# An antibody Fv against a DUF2384 domain-containing protein

The site on this Acetobacteraceae DUF2384 domain-containing protein poses a mixed chemical problem. It combines a helical surface with a largely nonpolar C-terminal tail, so a binder must cover hydrocarbon side chains while finding partners for the backbone groups it buries. All structures are computed, and each effect reported here comes from a model's assessment of the interface, not from measurement.

Target: MYPVTVAKVAAALGGTRTLGAVPSTVGELAEAVAHGLPRGVVREIAANAAPRGKEARQVVADLVVSPATLKRNERLSPSASERAERLARVVALAQQALGDADQARIWLNEPHSLLDGRQPIHVAATDLGARQVERILVNIEYGLPI

Starting design: VH: EVQLVESGGGLVQPGGSLRLSCAASEFTVDDYAMSWVRQAPGKGLEWVSVILFEDRTLYADSVKGRFTISRDNSKNTLYLQMNSLRAEDTGVYYCARGTFSGKSYWGQGTLVTVSS VL: DIQMTQSPSSLSASVGDRVTITCQASQDKVTFINWYQQKPGKAPKLLIFDTSNLQTGVPSRFSASGSGTDFTFTISSLQPEDIATYYCHQISRNSRTFGQGTRLEIK

Predicted structure:
Amino acid sequence: MYPVTVAKVAAALGGTRTLGAVPSTVGELAEAVAHGLPRGVVREIAANAAPRGKEARQVVADLVVSPATLKRNERLSPSASERAERLARVVALAQQALGDADQARIWLNEPHSLLDGRQPIHVAATDLGARQVERILVNIEYGLPI
Amino acid sequence: EVQLVESGGGLVQPGGSLRLSCAASEFTVDDYAMSWVRQAPGKGLEWVSVILFEDRTLYADSVKGRFTISRDNSKNTLYLQMNSLRAEDTGVYYCARGTFSGKSYWGQGTLVTVSS
Amino acid sequence: DIQMTQSPSSLSASVGDRVTITCQASQDKVTFINWYQQKPGKAPKLLIFDTSNLQTGVPSRFSASGSGTDFTFTISSLQPEDIATYYCHQISRNSRTFGQGTRLEIK
């Protein structure tokens, strides 16, 4: 199951202003990722996911792509776009589960005991880590399976 | 191994109160959603309440306003405060915990009997 | 609360038989559906979660499917140890509900 709507993922990527044509289906989002997302999504993810401050935002931005690569290219590679979509999905799910963008940002950056004391946003930088973070967030929202 | 041990059940008159406890081991109660589920003698399961992360709580309509679920991380214990008890609240009360893998853990239950 | 109507309420079958149990939700608002087994004097045991996912250690003769309001649980070849009461259990954002149960016996 895709745990959050494509619309919410697109909003975490910066919405119409950043994406232009906003995908409305998982297939359209997958196609956009394969084509390469606009580099502006990196700033939008960092703004939504990082603690306040330029340095903290840069740490989160670096999870997607190096600054040098970002500066040279108007579009992300497909692999960087996959990382961007993954982090945006985690951000969107945190916003949905906690009901508040500021609470989601706080939660994503606080050490979590179920993640061995690591911060959710950094654990989510890998596919397996993002799956762990997503399961926690779905459990926050629903209390599965009980 | 994860263990859940319920206690606090007993005989109580209608209108009375009881507090159930569920002592947990091998995990921290604040890290998981936890539920109370009850079962009247010879009857089916009835979900009673859940406490979710950030202490969001939900209650079955049949107990809303009378029962309060809570937990105390320092004692690693889940509670169910039951007020204004009725005969239909009679049953075995189980506490339960979920997992990321879809597994659930259940205690053995504690019997609550509400009768005159 | 969403009601879950489970059918049949009781069932007798022979070892080796295919057994089918159904649950119908009163509203198309179920987000997750689970199936539990309960043996006399024991706490319930989760068999299947999120519609069709088999819990670790649960034999492959158990399966389930469904969508919307209609959900089905199947034992492909009944074994003596499968004598129990079976429950469906729905989870939505604000509600969770058990079906009334199906008591399964061996003929």
């Amino acid at each position: 199951m895709y745990p959050v709507t494509v619309a919410k993922v697109a909003a975490a990527l910066g919405g119409t202003r950043t994406l232009g044509a906003v995908p409305s289906t998982v297939g359209e989002l997958a196609e956009a990722v394969a084509h390469g997302l606009p580099r502006g999504v990196v700033r939008e993810i960092a703004a939504n996911a990082a603690p306040r401050g330029k340095e903290a935002r840069q740490v989160v931005a670096d999870l997607v792509v190096s600054p040098a690569t970002l500066k040279r290219n108007e579009r992300l590679s497909p692999s960087a776009s996959e990382r961007a979509e993954r982090l945006a999905r985690v951000v969107a799910l945190a916003q949905q589960a906690l009901g508040d963008a500021d609470q989601a940002r706080i939660w994503l950056n606080e050490p979590h005991s179920l993640l061995d004391g690591r911060q959710p946003i950094h654990v989510a930088a890998t596919d397996l880590g993002a799956r762990q973070v997503e399961r926690i967030l779905v459990n926050i929202e629903y209390g599965l399976p009980i | 191994e994860v263990q859940l041990v319920e206690s606090g059940g007993g005989l109580v008159q209608p209108g009375g109160s009881l507090r159930l406890s569920c002592a947990a081991s091998e995990f921290t109660v604040d890290d998981y959603a936890m539920s109370w589920v009850r079962q009247a003698p010879g009857k089916g399961l009835e979900w009673v309440s859940v406490i979710l992360f950030e202490d969001r709580t939900l209650y079955a309509d049949s107990v809303k306003g009378r029962f309060t679920i809570s937990r105390d991380n320092s004692k690693n214990t889940l509670y169910l405060q039951m007020n204004s008890l009725r005969a239909e609240d009679t049953g075995v009360y189980y506490c339960a915990r979920g997992t990321f893998s879809g597994k659930s853990y259940w205690g053995q239950g504690t019997l609550v009997t509400v009768s005159s | 609360d969403i009601q879950m109507t489970q059918s049949p309420s009781s069932l007798s079958a022979s070892v080796g038989d295919r057994v089918t149990i159904t649950c119908q939700a009163s509203q198309d608002k179920v987000t997750f559906i689970n199936w539990y087994q309960q043996k006399p004097g024991k706490a319930p045991k989760l068999l299947i979660f999120d519609t069709s996912n088999l819990q670790t250690g649960v034999p492959s003769r158990f399966s389930a499917s469904g969508s919307g309001t209609d959900f089905t649980f199947t034992i492909s070849s009944l074994q003596p140890e499968d004598i129990a009461t079976y429950y469906c259990h729905q989870i939505s954002r604000n509600s969770r509900t058990f079906g009334q149960g199906t008591r399964l016996e061996i003929k």

Numbering is sequential along each chain. Binder residues are marked heavy or light, and all others are the target's. Each design is compared with the parent, the best design up to that point.

At the start, the tail (Gly143, Leu144, Pro145 and Ile146) lies between the two antibody chains. Heavy Ser35 and light Asn34 and Tyr36 hydrogen-bond to its backbone, while light Arg93 forms a salt bridge with Glu141.

Design 1. Heavy p.Ala33Asn + heavy p.Arg56Phe + light p.Thr31Ser is predicted to bind far worse, and no reliable complex emerges. In the parent, heavy Ala33 rests against Gly143, heavy Arg56 hydrogen-bonds to the Glu141 backbone, and light Thr31 touches Tyr142. Asparagine may crowd the tail, phenylalanine cannot supply that bond, and serine lacks a methyl group. Their effects cannot be separated, and none is kept.

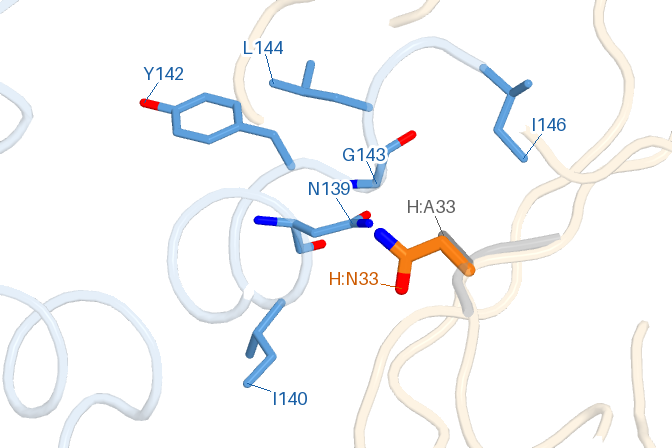
Heavy p.Ala33Asn overlaid on the parent's pose near Gly143 and Ile146, with the old side chain gray, the new one orange and target residues blue. In every panel, a dashed line is a polar contact in that particular model; the text follows the consensus of the predictions, so the two can differ.

Design 2. The calculation disfavors heavy p.Ser35Gly + heavy p.Thr99Val + light p.Ile91Val and leaves the binding mode uncertain. In the parent, heavy Ser35 bonds to the Ile146 backbone, heavy Thr99 grazes Asn139, Leu144 and Pro145, and light Ile91 meets Tyr142, Leu144, Pro145 and Ile146. Removing two hydroxyls and shortening the isoleucine plausibly loosens the fit around the tail. The parent stays.

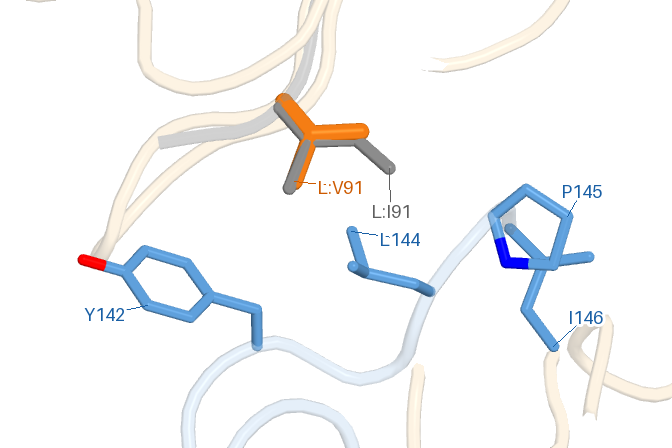
Light p.Ile91Val overlaid on the parent's pose, with Tyr142, Leu144, Pro145 and Ile146.

Design 3. Heavy p.Phe53Tyr + heavy p.Thr99Gly + heavy p.Phe100Tyr is expected to be a stronger binder. In CDR-H3, heavy Gly99 replaces threonine's glancing contacts with a backbone-to-backbone hydrogen bond to Leu144, perhaps because glycine lets the loop approach more closely. Heavy Tyr100 adds Asn139 to the existing contacts with Leu114 and Ile136. Heavy Tyr53, in CDR-H2, keeps Ile140 but loses Asn139. The new bond is a plausible, though unisolated, source of the gain, and all three substitutions carry forward.

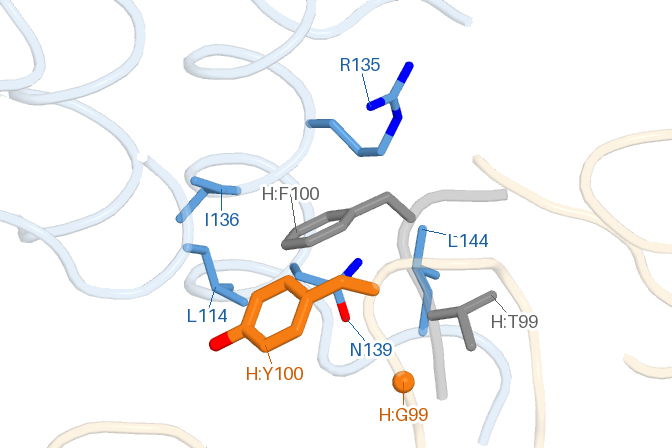
Heavy p.Phe100Tyr + heavy p.Thr99Gly, with Leu114, Arg135, Ile136, Asn139 and Leu144.

Design 4. Light p.Ser92Arg is predicted to bind about as well as the parent. Serine and arginine alike only brush Tyr142 from this CDR-L3 position, and the added charge finds no partner on the target. The parent is unchanged.

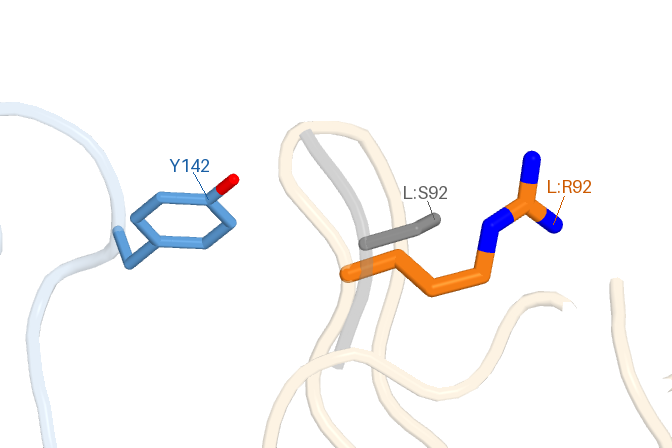
Light p.Ser92Arg beside Tyr142.

Design 5. Heavy p.Tyr100Pro + light p.Thr51Ile + light p.Ser92Arg is favored by the calculation. Heavy Pro100 retains tyrosine's contacts with Leu114, Ile136 and Asn139 and adds Arg135, so its compact ring appears to suit this partly nonpolar patch. Light position 51 has no persistent target contact before or after, and light Arg92, neutral on its own, still only skims Tyr142. Proline is the only visible change at the interface, but indirect effects of the others remain possible. This becomes the parent.

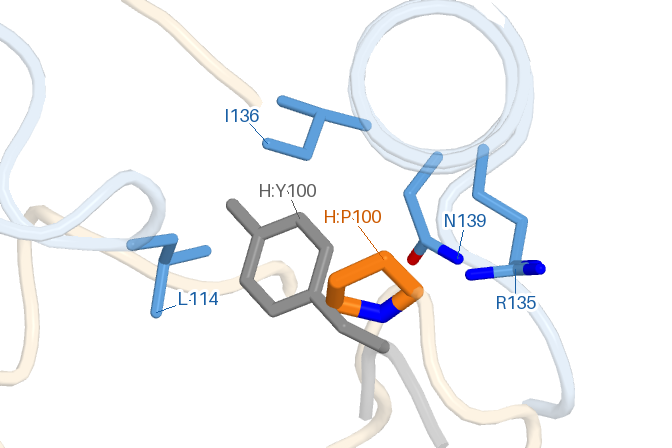
Heavy p.Tyr100Pro, with Leu114, Arg135, Ile136 and Asn139.

Design 6. Heavy p.Ser35Arg is expected to be a much weaker binder, with no dependable placement on the target. Heavy Ser35 sits directly against Ile146 and bonds to its backbone. A long, charged side chain probably cannot fit there alongside the tail, so serine stays.

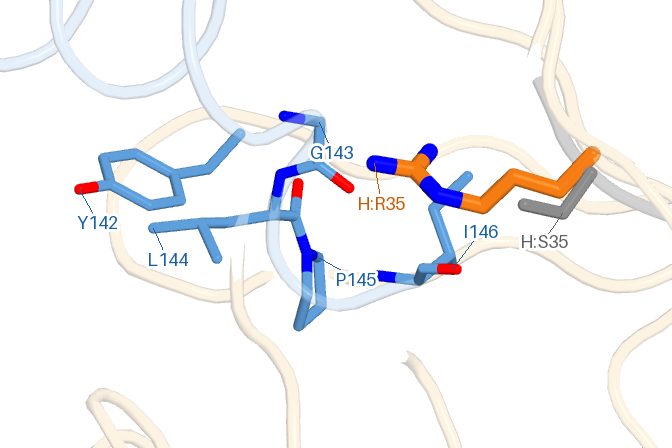
Heavy p.Ser35Arg overlaid on the parent's pose, with the stretch from Tyr142 to Ile146.

Design 7. The calculation is indifferent to heavy p.Tyr53Phe. In the current parent, the tyrosine lies against Leu98, Trp107 and Ile140, and phenylalanine keeps Leu98 and Ile140. The ring seems to matter more than the hydroxyl on this hydrophobic patch. Tyrosine is retained.

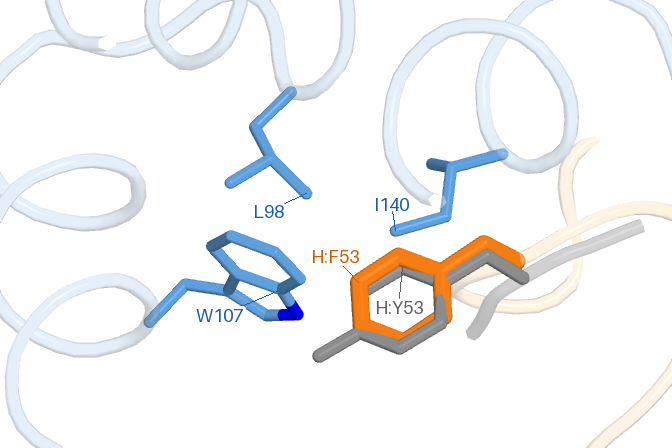
Heavy p.Tyr53Phe, with Leu98, Trp107 and Ile140.

Design 8. Heavy p.Ala33Gly + heavy p.Pro100Ile + light p.Thr31Lys is predicted to bind worse. Without its methyl group, heavy position 33 goes from resting on Gly143 to just grazing it and Ile146. Heavy Ile100 keeps Arg135 but loses Leu114, Ile136 and Asn139. Light Lys31 holds Tyr142 and reaches Met1, while light Arg93 loses its packing against Glu141. The overall loss of close contact probably explains the result, and the set is dropped.

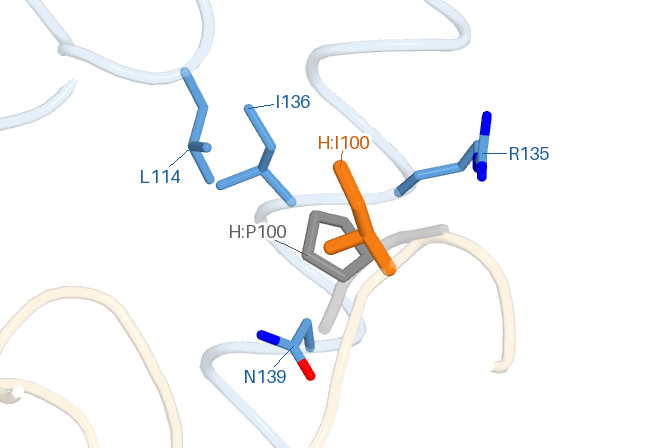
Heavy p.Pro100Ile, with Leu114, Arg135, Ile136 and Asn139.

Design 9. The calculation favors heavy p.Glu54Gly. The CDR-H2 glutamate makes only marginal contact with Gln103, and glycine has no lasting target contact, so the contacts do not explain the gain. Removing a charge or freeing the backbone next to heavy Tyr53 might help. Glycine carries forward.

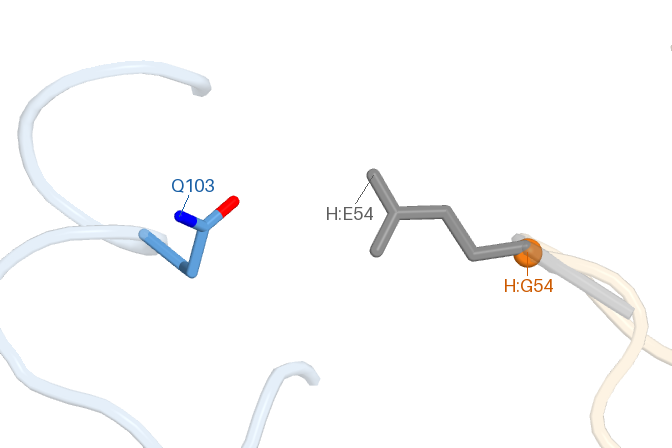
Heavy p.Glu54Gly near Gln103.

Design 10. Heavy p.Tyr53Ser + light p.Phe32Pro + light p.Asn34Glu is strongly disfavored by the calculation, which finds no credible arrangement of the complex. It removes the heavy-chain ring covering Leu98, Trp107 and Ile140 and the light-chain ring against Tyr142 and Leu144. It also replaces the amide that bonds to the Pro145 backbone with a carboxylate, which cannot ordinarily donate a hydrogen bond. Any of these could be costly, and none is kept.

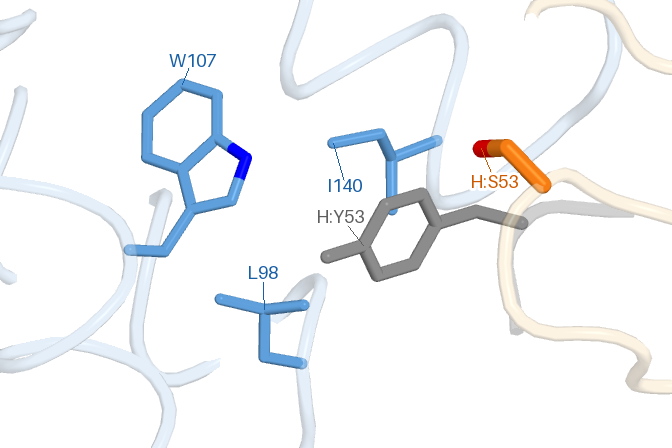
Heavy p.Tyr53Ser overlaid on the parent's pose, with Leu98, Trp107 and Ile140.

Design 11. Heavy p.Ser35Ile + heavy p.Ser104Arg + light p.Phe32Leu is predicted to bind much worse, and its modelled position is unreliable. The two serines adjoin Ile146 and Pro145 respectively, where bulkier side chains may obstruct the tail. Leucine also offers Tyr142 and Leu144 less flat surface than phenylalanine. The individual costs are unknown, and the parent stays.

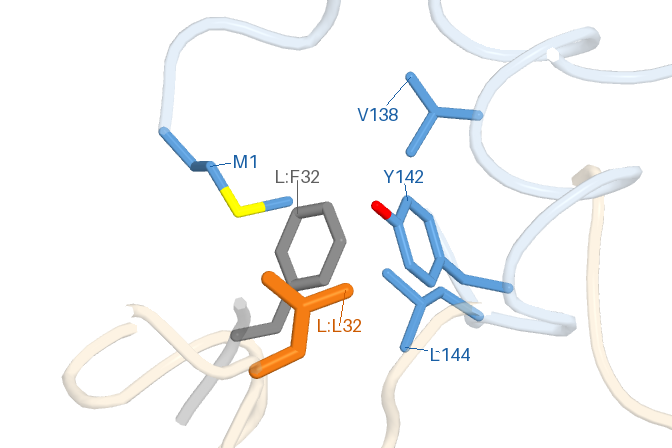
Light p.Phe32Leu, with Met1, Val138, Tyr142 and Leu144.

Design 12. Heavy p.Pro100Phe is expected to be a comparable binder. Phenylalanine covers Leu114, Ile136 and Asn139 but loses Arg135. Elsewhere, light Arg93 gains a hydrogen bond to the Gln96 backbone, while the bonds from heavy Ser35 to Ile146 and light His89 to Pro145 disappear. Proline's rigidity therefore seems not to be essential, though proline is retained.

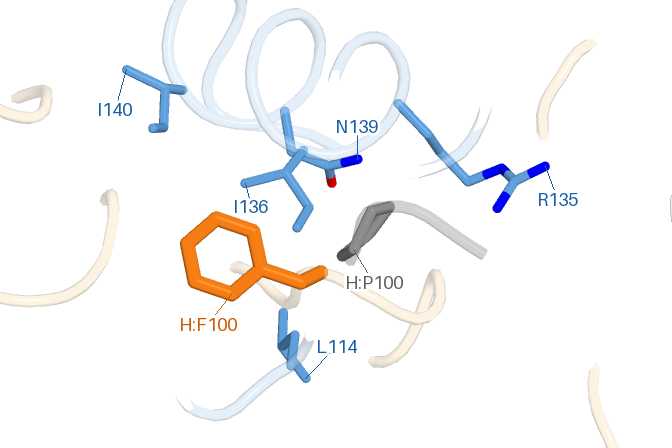
Heavy p.Pro100Phe, with Leu114, Arg135, Ile136, Asn139 and Ile140.

Design 13. Heavy p.Ser104Pro is predicted to bind better. Serine touches Pro145, whereas proline meets both Pro145 and Ile146, plausibly giving the tail a better nonpolar surface. Heavy Ala96 also gains contact with Ile146, heavy Tyr53 hydrogen-bonds to Gln103, and the heavy Pro100 backbone bonds to Asn139. These gains appear to outweigh the loss of the heavy Ser35 hydrogen bond and of heavy Pro100's contacts with Arg135 and Ile136. This becomes the parent.

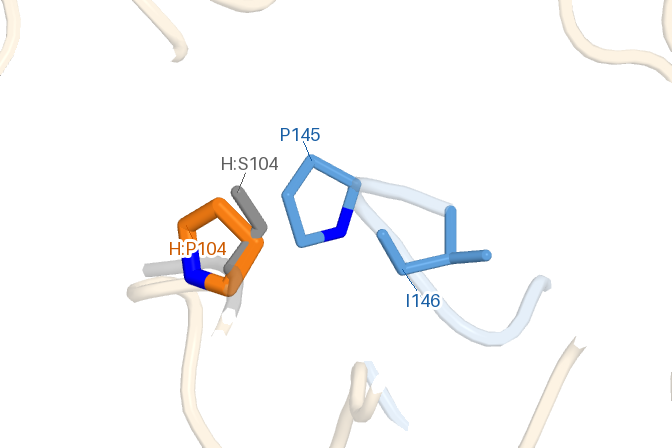
Heavy p.Ser104Pro beside Pro145 and Ile146, with the parent overlaid on the new pose.

Design 14. Heavy p.Ala33Gly + heavy p.Pro100Ala + heavy p.Gly102Asp is expected to be a far weaker binder. Heavy Gly33 loses Gly143. Heavy Ala100 makes only faint contacts where proline lies against His112, Leu114 and Ile140 and bonds to Asn139. Heavy position 102, previously just skirting Asn139 and Pro145, gains a salt bridge with Arg135 and a hydrogen bond to Asn139. These new polar contacts apparently do not make up for the lost packing, and the set is dropped.

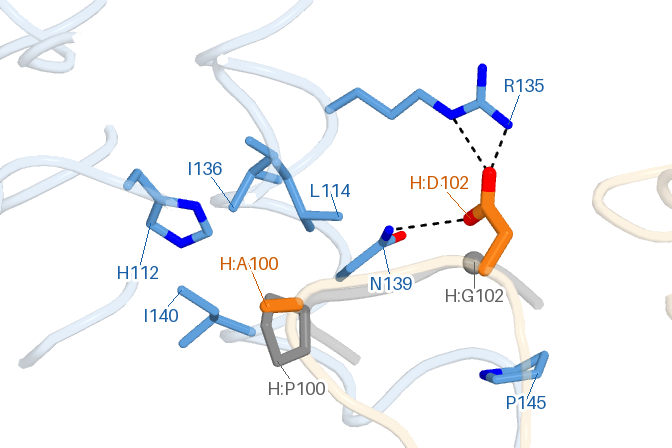
Heavy p.Pro100Ala + heavy p.Gly102Asp, with His112, Leu114, Arg135, Asn139 and Ile140.

Design 13 is the best overall, with a confidently modelled interface, and is predicted to bind far better than the start. It carries heavy p.Phe53Tyr + p.Glu54Gly + p.Thr99Gly + p.Phe100Pro + p.Ser104Pro and light p.Thr51Ile + p.Ser92Arg.

Final design: VH: EVQLVESGGGLVQPGGSLRLSCAASEFTVDDYAMSWVRQAPGKGLEWVSVILYGDRTLYADSVKGRFTISRDNSKNTLYLQMNSLRAEDTGVYYCARGGPSGKPYWGQGTLVTVSS VL: DIQMTQSPSSLSASVGDRVTITCQASQDKVTFINWYQQKPGKAPKLLIFDISNLQTGVPSRFSASGSGTDFTFTISSLQPEDIATYYCHQIRRNSRTFGQGTRLEIK

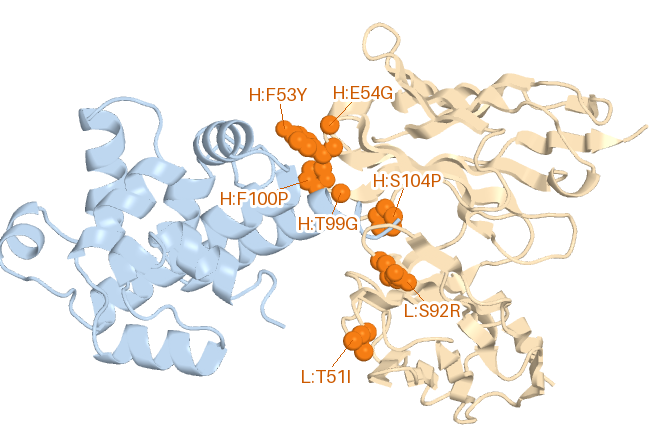
The final complex, with the target pale blue, the binder pale orange and side chains that differ from the start as orange spheres.

The predictions favor a close, largely nonpolar pocket for the target's tail. Heavy Pro104 and light Ile91 cover Pro145 and Ile146, and aromatic light Phe32 covers Tyr142 and Leu144. Small residues line the approach: alanine at heavy 33, serine at heavy 35 and glycine at heavy 99. Light Asn34, Tyr36 and Arg96 supply hydrogen-bond donors to the target backbone, while heavy Arg56 and light Arg93 engage Glu141.

Beside the tail, the predictions favor an aromatic ring at heavy 53 against Leu98 and Ile140, glycine at heavy 54, and proline or phenylalanine at heavy 100 against Leu114. They disfavor arginine at heavy 35 and, on the evidence of combined substitutions only, crowding the tail, removing its hydrogen-bond partners, or trading close packing for a salt bridge.